# Reshaping a minibinder against a cobalamin adenosyltransferase-like domain

Let's begin with the surface that the binder covered. Our target was a cobalamin adenosyltransferase-like domain-containing protein, and the site comprised two helical stretches and a glycine-rich loop, with aromatic and aliphatic side chains bordered by charged ones.

The target sequence: MFTGRGDKGETDTGIGERVNKGSPIIDLEGDLDELNSFVGFARSISRWGDIKSDLEAVQRDLFTVGEHVTLKGRKRIITEDRVKWLEERIAQYSKEFGKVTLFVLQGGSQEAASLHIARTVCRRAERDLTRIASGREIDKAVQGYMNRLSSLFFYHALVSNKRLGFEEEIWPLKYP

The starting binder, 64 residues long: GISLERLIEIIKDFSKEQGLSDEQIKEMVKQWLEKLKENGGKLTLKEMMQIFFEIFYKFYEQIQ

Co-folded model of the target and the binder:
């Protein structure tokens, strides 16, 4: 319920409110760390140089996002060029993949599955970022970056399956 | 780091999105945890996920 500990101790045990262990900024820090780990895992098992290069760049950008949301004073920034880079990469992979089917297995290969997991963790991080954005100065570029990032993983997964020959079945087309 | 409890949540959510039933997910997670315990020591995220995929695809193929 409220405490991670129930009656004893709060969170620091302590209690309570610790709430604080459920605070939006701490949740986001954990989300970004988790996301970076799953991006690294996906990168480690991908066989495609362009996807691996993208994921490496994303890991560096995620360090910058983490600095932006946690540190005070001097910090690196996510530029609008990084958001544009995401849009361009997404557009390129979308063009390569073509029509998206709604019924085919999203996991297919281990490469695609790892990217779908990264997508899911990314969407949680974006929700936690949104919760703090109203009460904190969060650059629009950071918000734009996180808003688009899960789409990159989505298309990375689709393209990974396509390049590996996992053809989707289009269930509506099964009837005549 | 990621806690084991959190990893279990992520894995269950992913498996449900892939179409596994609650019963299959329970059995899959049980087998995965048994494999993790057999390794005795600390495993990296990569190692834990590789073990997960080995077990996951056995269940996944049952629904193909």
């Amino acid at each position: 319920m409220f405490t991670g500990r129930g009656d004893k101790g709060e969170t620091d045990t302590g209690i309570g409110e610790r709430v604080n262990k459920g605070s939006p900024i701490i949740d986001l820090e954990g989300d970004l760390d988790e996301l970076n780990s799953f991006v690294g895992f996906a990168r480690s098992i991908s066989r495609w140089g362009d996807i691996k290069s993208d994921l490496e760049a994303v890991q560096r950008d995620l360090f910058t996002v983490g600095e932006h949301v946690t540190l005070k004073g001097r910090k690196r920034i996510i530029t609008e060029d990084r958001v544009k880079w995401l849009e361009e990469r997404i557009a390129q992979y979308s063009k390569e993949f073509g029509k998206v089917t709604l019924f085919v297995l999203q996991g297919g290969s281990q490469e695609a599955a790892s990217l779908h997991i990264a997508r899911t963790v990314c969407r949680r991080a974006e929700r936690d970022l949104t919760r703090i954005a109203s009460g904190r100065e969060i650059d629009k570029a950071v918000q734009g970056y996180m808003n688009r990032l899960s789409s990159l993983f989505f298309y990375h997964a689709l393209v990974s399956n396509k390049r590996l020959g996992f053809e989707e079945e289009i269930w509506p087309l099964k009837y005549p | 780091g990621i806690s084991l409890e959190r990893l279990i949540e992520i894995i269950k959510d992913f498996s449900k999105e892939q179409g596994l039933s609650d019963e299959q997910i329970k059995e899959m997670v049980k087998q995965w945890l048994e494999k993790l315990k057999e390794n005795g020591g600390k495993l990296t995220l990569k190692e834990m996920m590789q073990i997960f995929f080995e077990i996951f695809y056995k269940f996944y193929e049952q629904i193909q």

Every structure and binding outcome here came from computational prediction, not from measurement. At each step, a script placed mutations in the best design so far, which I'll call the template.

## Step 1: G1A/Q18F/M49R

The binder's Gly1 made a backbone hydrogen bond to target Asp33, Gln18 bonded to the backbone of target Gly107, and Met49 lay against target Phe38 and Phe41.

With all three replaced, the variant was predicted to be a looser binder than the template, which stayed. No reliable pose emerged. Forcing arginine's charge against aromatic rings may have been costly, though either other mutation could have contributed.

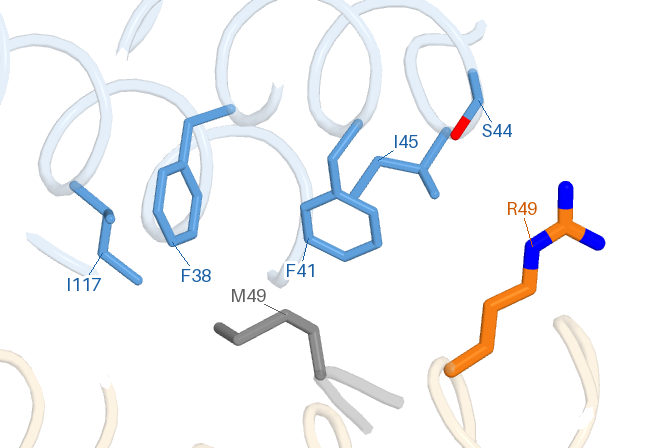
M49R laid onto the template's pose, with the old side chain gray, the new one orange, and target residues including Phe38 and Phe41 blue. Throughout, dashed lines are the polar contacts of just the one model drawn; the discussion ignores those that don't recur across predictions.

## Step 2: R6W/Q18E/Y60E

The binder's Arg6 formed a salt bridge with target Glu34, while sitting near the like charge of target Arg124. Gln18 had its bond to the target loop, and Tyr60 grazed target Leu105.

When these mutations were made, predicted binding went down, and we kept the template. Again the model could not place the binder with confidence. Tryptophan cannot replace a salt bridge, nor can glutamate donate glutamine's hydrogen bond, so there was more than one plausible cause.

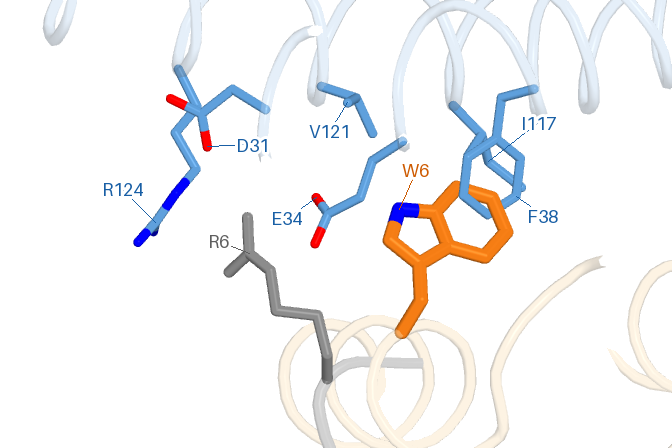
R6W laid onto the template's pose near target Asp31, Glu34 and Arg124.

## Step 3: E34D/Y60W

The binder's own Glu34, in helix 2, had no lasting contact with the target. Tyr60, in helix 3, only brushed target Leu105.

Of the two designs, neither was predicted to be the better binder, so the template stood. Asp34 remained off the interface and Trp60 still only skimmed Leu105, suggesting that the larger ring found little extra surface here.

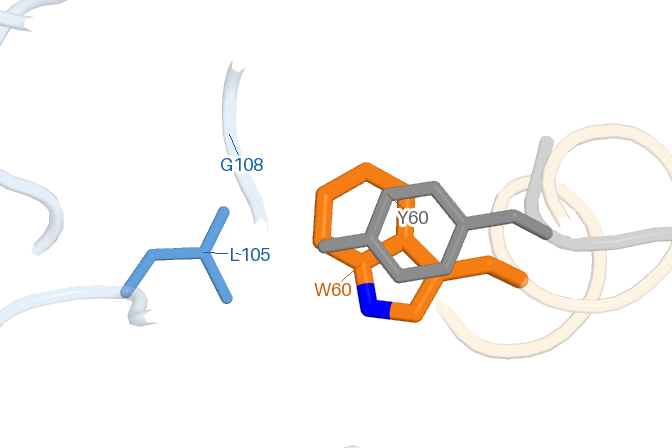
Y60W beside target Leu105 and Gly108.

## Step 4: F53L/Y57L/Y60W

All three sites lay in the binder's helix 3. Phe53 touched target Phe41, Gln110, Ala113 and Ile117; Tyr57 hydrogen-bonded to the backbone of target Gly108 and Ser109; and Tyr60 grazed target Leu105.

The predicted direction for binding was upward, and this variant became the template. Leu53 kept the target's Phe41 and Gln110, Leu57 met Gln110, and Trp60 now rested on Leu105 and Gly107. Elsewhere, binder Phe14, Glu17 and Gln50 reached target His116, Thr120 and Phe41, respectively, while Gly1's hydrogen bond and Glu17's salt bridge to target Arg119 disappeared. Perhaps the smaller leucines let the helix settle differently, giving tryptophan a fit it had lacked in step 3.

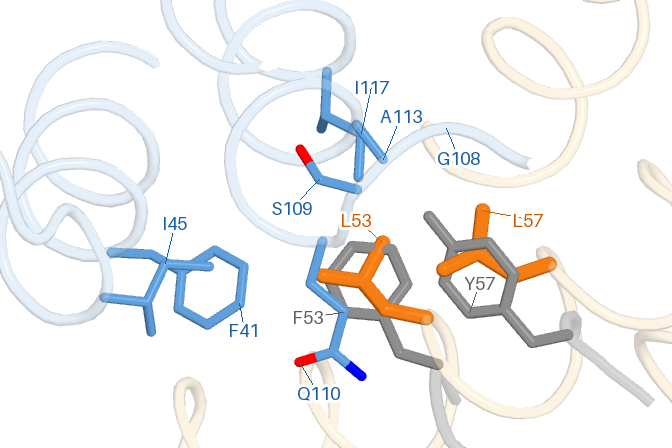
F53L/Y57L near target Phe41, Gly108, Ser109 and Gln110.

## Step 5: L45I/K46E

Early in helix 3, the binder's Leu45 sat against target Ser37 and Phe38, and Lys46 ran along target Phe41 and Ser44.

In the model, these mutations appeared to leave the binder worse at binding, and they were dropped. Ile45 held no steady contact, and Glu46 kept only Phe41. Isoleucine branches near the backbone and glutamate is shorter than lysine, so both may have lacked reach.

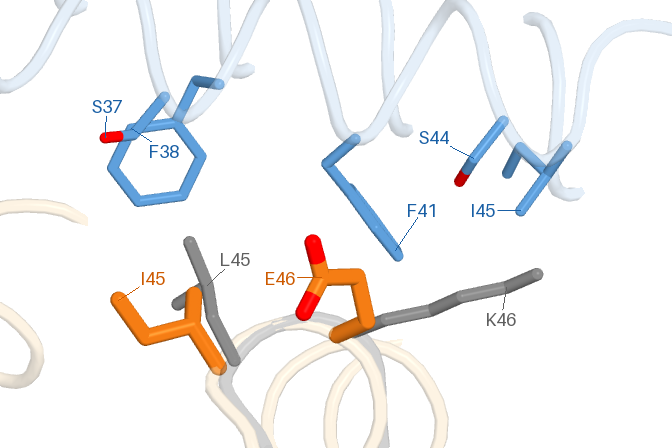
L45I/K46E facing target Ser37, Phe38, Phe41 and Ser44.

## Step 6: E9I/I10R

In helix 1, the binder's Glu9 paired with target Arg124, and Ile10 nestled against target Phe38 and Val121.

This variant was predicted to be a far looser binder than the template, and was set aside. It had no dependable pose. A likely explanation is that the pair removed a salt bridge while putting positive charge on a hydrophobic patch near Arg124.

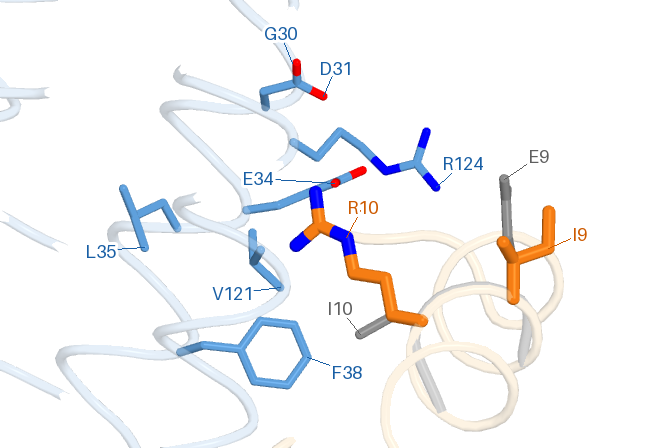
E9I/I10R laid onto the template's pose near target Phe38, Val121 and Arg124.

## Step 7: E17I/K46L/L57F

The binder's Glu17 hydrogen-bonded to target Thr120, Lys46 touched target Phe41 and Ser44, and Leu57 leaned on target Gln110.

With these mutations in place, predicted binding fell, so the template remained. Ile17 only grazed the target's Gln106 and Thr120, and Leu46 lost Ser44. Phe57 spread over target Gly108, Ser109, Gln110 and Ala113, but binder Phe52 left target Ile117. The broader ring apparently did not make up for the losses.

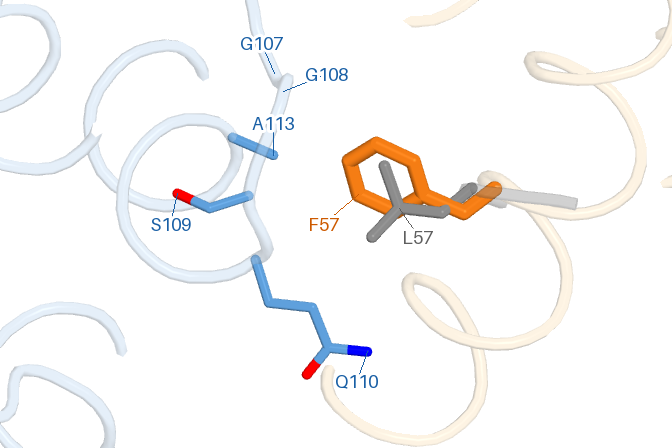
L57F beside target Gly108, Ser109, Gln110 and Ala113.

## Step 8: E9Q/L45N/L57T

Here the binder's Glu9 was bridged to target Arg124, Leu45 covered target Ser37 and Phe38, and Leu57 met target Gln110.

Between template and variant, the prediction favored the template. Gln9 and Asn45 both lost steady contact, while Thr57 kept Gln110. Binder Gln50 traded target Phe41 for a hydrogen bond to Gln110, Phe56 reached target Ala113, and Lys46 lost target Ser44. Neutral polar groups were probably poor substitutes for a charge at 9 and a hydrophobic side chain at 45.

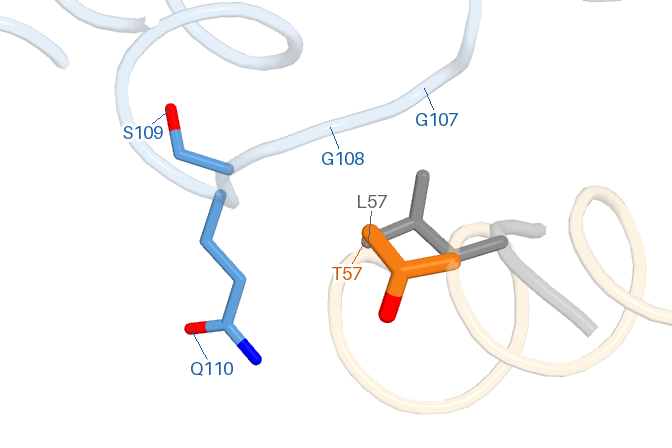
L57T near target Gly107, Gly108, Ser109 and Gln110.

## Step 9: E9Y/I10Y/W60T

The binder's Glu9 again faced target Arg124, with Ile10 on target Phe38 and Val121, and Trp60 on target Leu105 and Gly107.

Predicted binding moved downward, and nothing was carried forward. The pose was too uncertain to read contacts from. Tyrosine may have crowded the space at 10, and threonine offered much less surface than tryptophan, but we could not separate these effects.

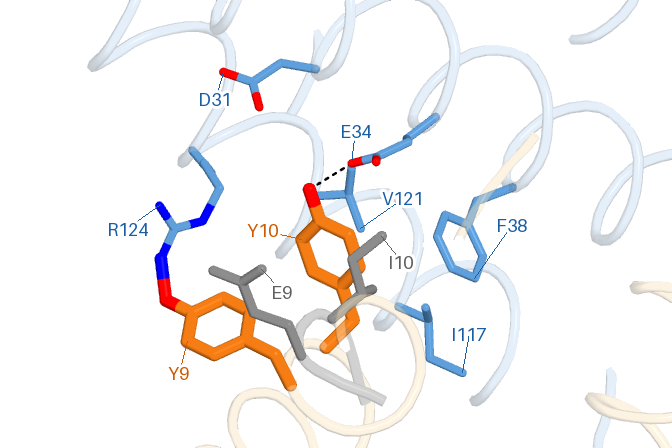
E9Y/I10Y near target Glu34, Phe38, Val121 and Arg124.

## Step 10: E9Y/E17R/L57F

The binder's Glu9 and Glu17 made polar contacts with target Arg124 and Thr120, respectively, and Leu57 touched target Gln110.

In the model, the variant appeared no better or worse at binding, so we kept the template. Tyr9 just brushed Arg124, and Arg17 found no steady partner. Phe57 repeated its broad contact from step 7, with binder Phe52 again leaving target Ile117. Either gains offset losses, or neither glutamate was essential. That pointed suspicion toward the other mutations in steps 6 and 9, both of which replaced Ile10.

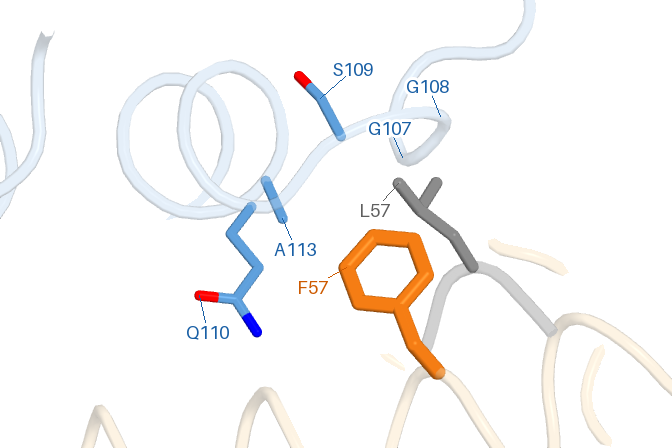
L57F next to target Gly108, Ser109, Gln110 and Ala113.

## Step 11: R6A/W60Y

By now the binder's Arg6 bridged to target Asp31 and Glu34. Toward the other end of the interface, Trp60 lay on target Leu105 and Gly107.

The resulting binder was predicted to be far looser than the template, and was discarded. No convincing pose was found. As in step 2, positions 6 and 60 changed together. Since the starting design had docked with Tyr60, losing arginine's salt bridges seemed the likelier cause.

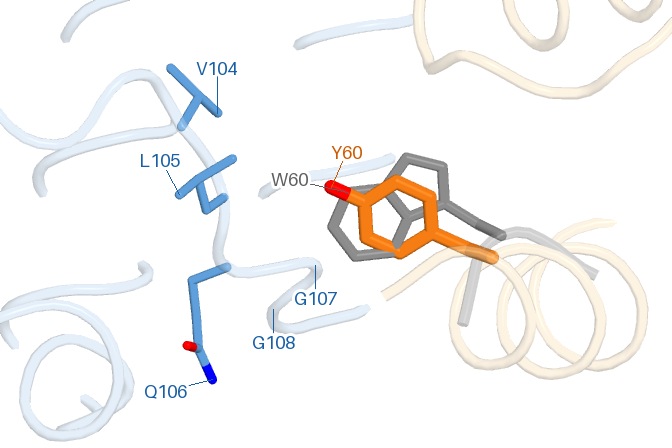
W60Y beside target Leu105, Gln106 and Gly107.

## Step 12: E34D/L45F

The binder's Glu34 still had no steady partner on the target, whereas Leu45 rested against target Ser37 and Phe38.

When this pair was introduced, predicted binding went up sharply, giving us a new template. Phe45 touched the same target residues, Asp34 stayed out of contact, and binder Ile10 lost target Val121. The contacts alone did not explain so large a gain. Phe45 was the likelier contributor, perhaps through a broader aromatic fit against Phe38, but it was never tested alone.

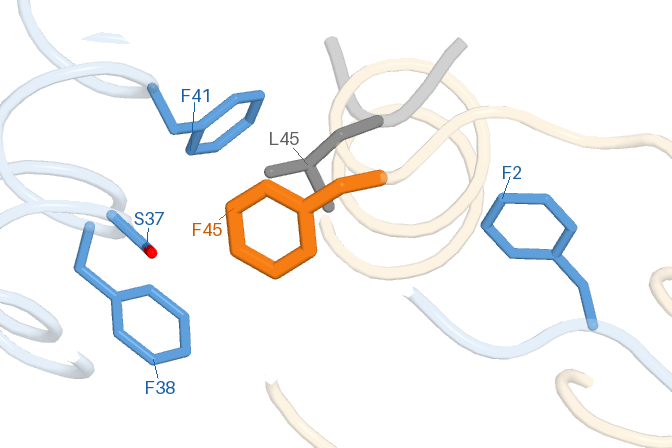
L45F facing target Ser37, Phe38 and Phe41.

## Step 13: I2T/L57Q

In the binder's opening loop, Ile2 lay against target Glu34 and Phe38. Leu57 touched target Gly107 and Gln110.

Of the two designs, the template was by far the better predicted binder, and it stayed. Thr2 only skimmed Glu34 and the target's N-terminus, while Gln57 grazed target Gly108 and Gln110. Binder Ile10 and Phe14 picked up target Val121 and Ala113, but Glu17 no longer rested on target Thr120. Making both sites polar probably loosened the packing at opposite ends of the interface.

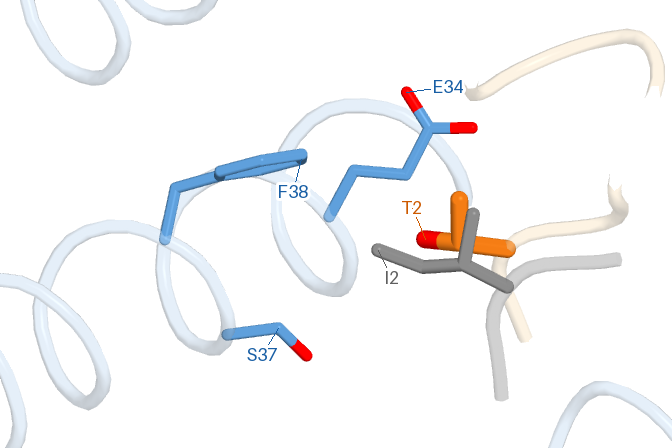
I2T near target Glu34, Ser37 and Phe38.

## Step 14: L7F/M48L

The binder's Leu7, in helix 1, touched target Phe38. Met48, in helix 3, had no persistent target contact.

The direction of predicted binding was downward, leaving the template in place. Phe7 kept Phe38 and, along with binder Leu48 and Leu4, engaged target Phe2. Binder Ile10 and Met49 gained target Val121 and Ile117, while Lys46 lost target Ser44. With so much added contact, the decline had no clear structural explanation.

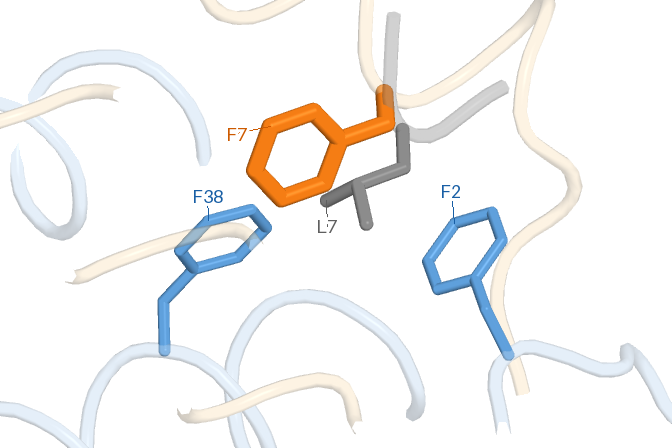
L7F with target Phe2 and Phe38.

## Step 15: I11L/M48K

Neither the binder's Ile11, in helix 1, nor its Met48 held a steady contact with the target.

In the model, these mutations left the binder better at binding, and the variant became the template. Leu11 reached target Ile117, binder Ile10 regained target Val121, and Phe14 added target Ala113. Lys48 stayed off the interface. Leucine's shape may have seated helix 1 more snugly, though lysine could have helped indirectly.

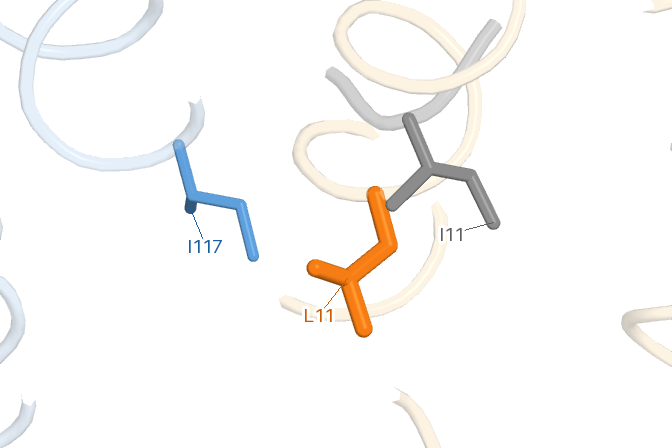
I11L beside target Ile117.

## Step 16: K46Y/L57Y

The binder's Lys46 lay along target Phe41 and Ser44, and Leu57 rested on target Gln110.

This variant was predicted to bind far more loosely than the template, and was not kept. Yet Tyr46 retained those neighbors and hydrogen-bonded to the backbone of target Gly40. Tyr57 covered target Gly107 through Gln110 and Ala113, restoring the starting design's backbone hydrogen bonds. The rings may have imposed strain or desolvation costs, but the contacts themselves did not account for the drop.

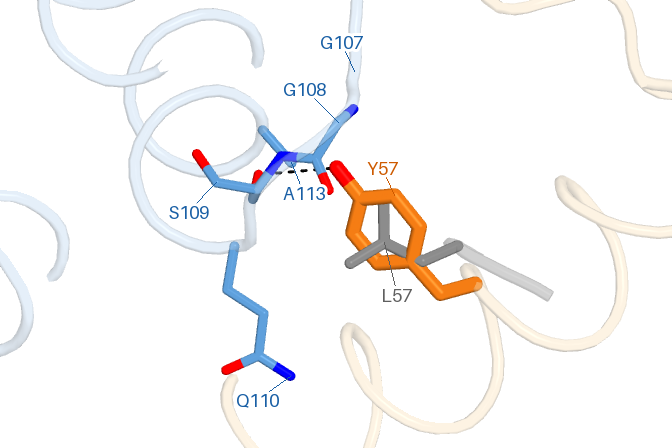
L57Y near target Gly107, Gly108, Ser109, Gln110 and Ala113.

## What this target wants from a binder

The best design came from step 15 and carried I11L/E34D/L45F/M48K/F53L/Y57L/Y60W. It had a confidently modelled interface and was predicted to bind far better than the starting design.

Its sequence: GISLERLIEILKDFSKEQGLSDEQIKEMVKQWLDKLKENGGKLTFKEKMQIFLEIFLKFWEQIQ

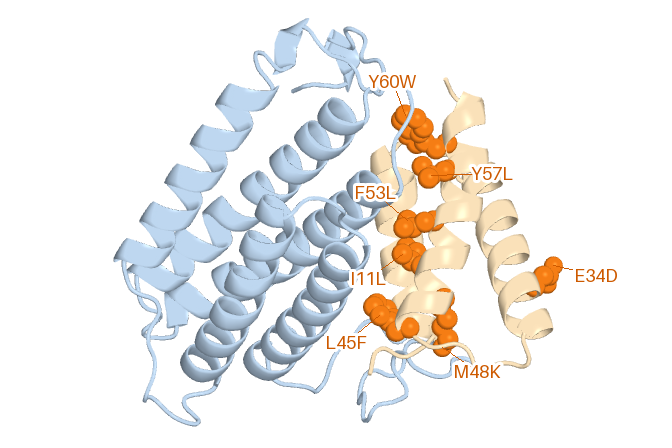
The final complex, with the target pale blue, the binder pale orange, and side chains that differ from the start as orange spheres.

Because mutations always came in groups, the preferences at individual positions remain inferences. The predictions favored hydrophobic cover for the target's Phe38 and Phe41, supplied by binder Ile2, Leu7, Ile10, Phe45, Met49 and Leu53. Binder Leu11, Phe14, Phe52 and Phe56 extended that cover across target Ala113 and Ile117. By the target's loop, the favored combination was leucine at 57 and tryptophan at 60.

Around the edges, the predictions favored binder Arg6 facing target Asp31 and Glu34, and a long, flexible Lys46 along target Phe41 and Ser44. Binder Glu9, Asp13 and Glu17 complemented target Arg124 and Arg123, although the two glutamates appeared replaceable.

The predictions argued against removing Arg6, putting polar or charged groups at binder positions 2, 10, 45 or 49, and adding rings at 7 or 46 merely to gain contact. What they favored was well-fitted hydrophobic packing bordered by matching charges.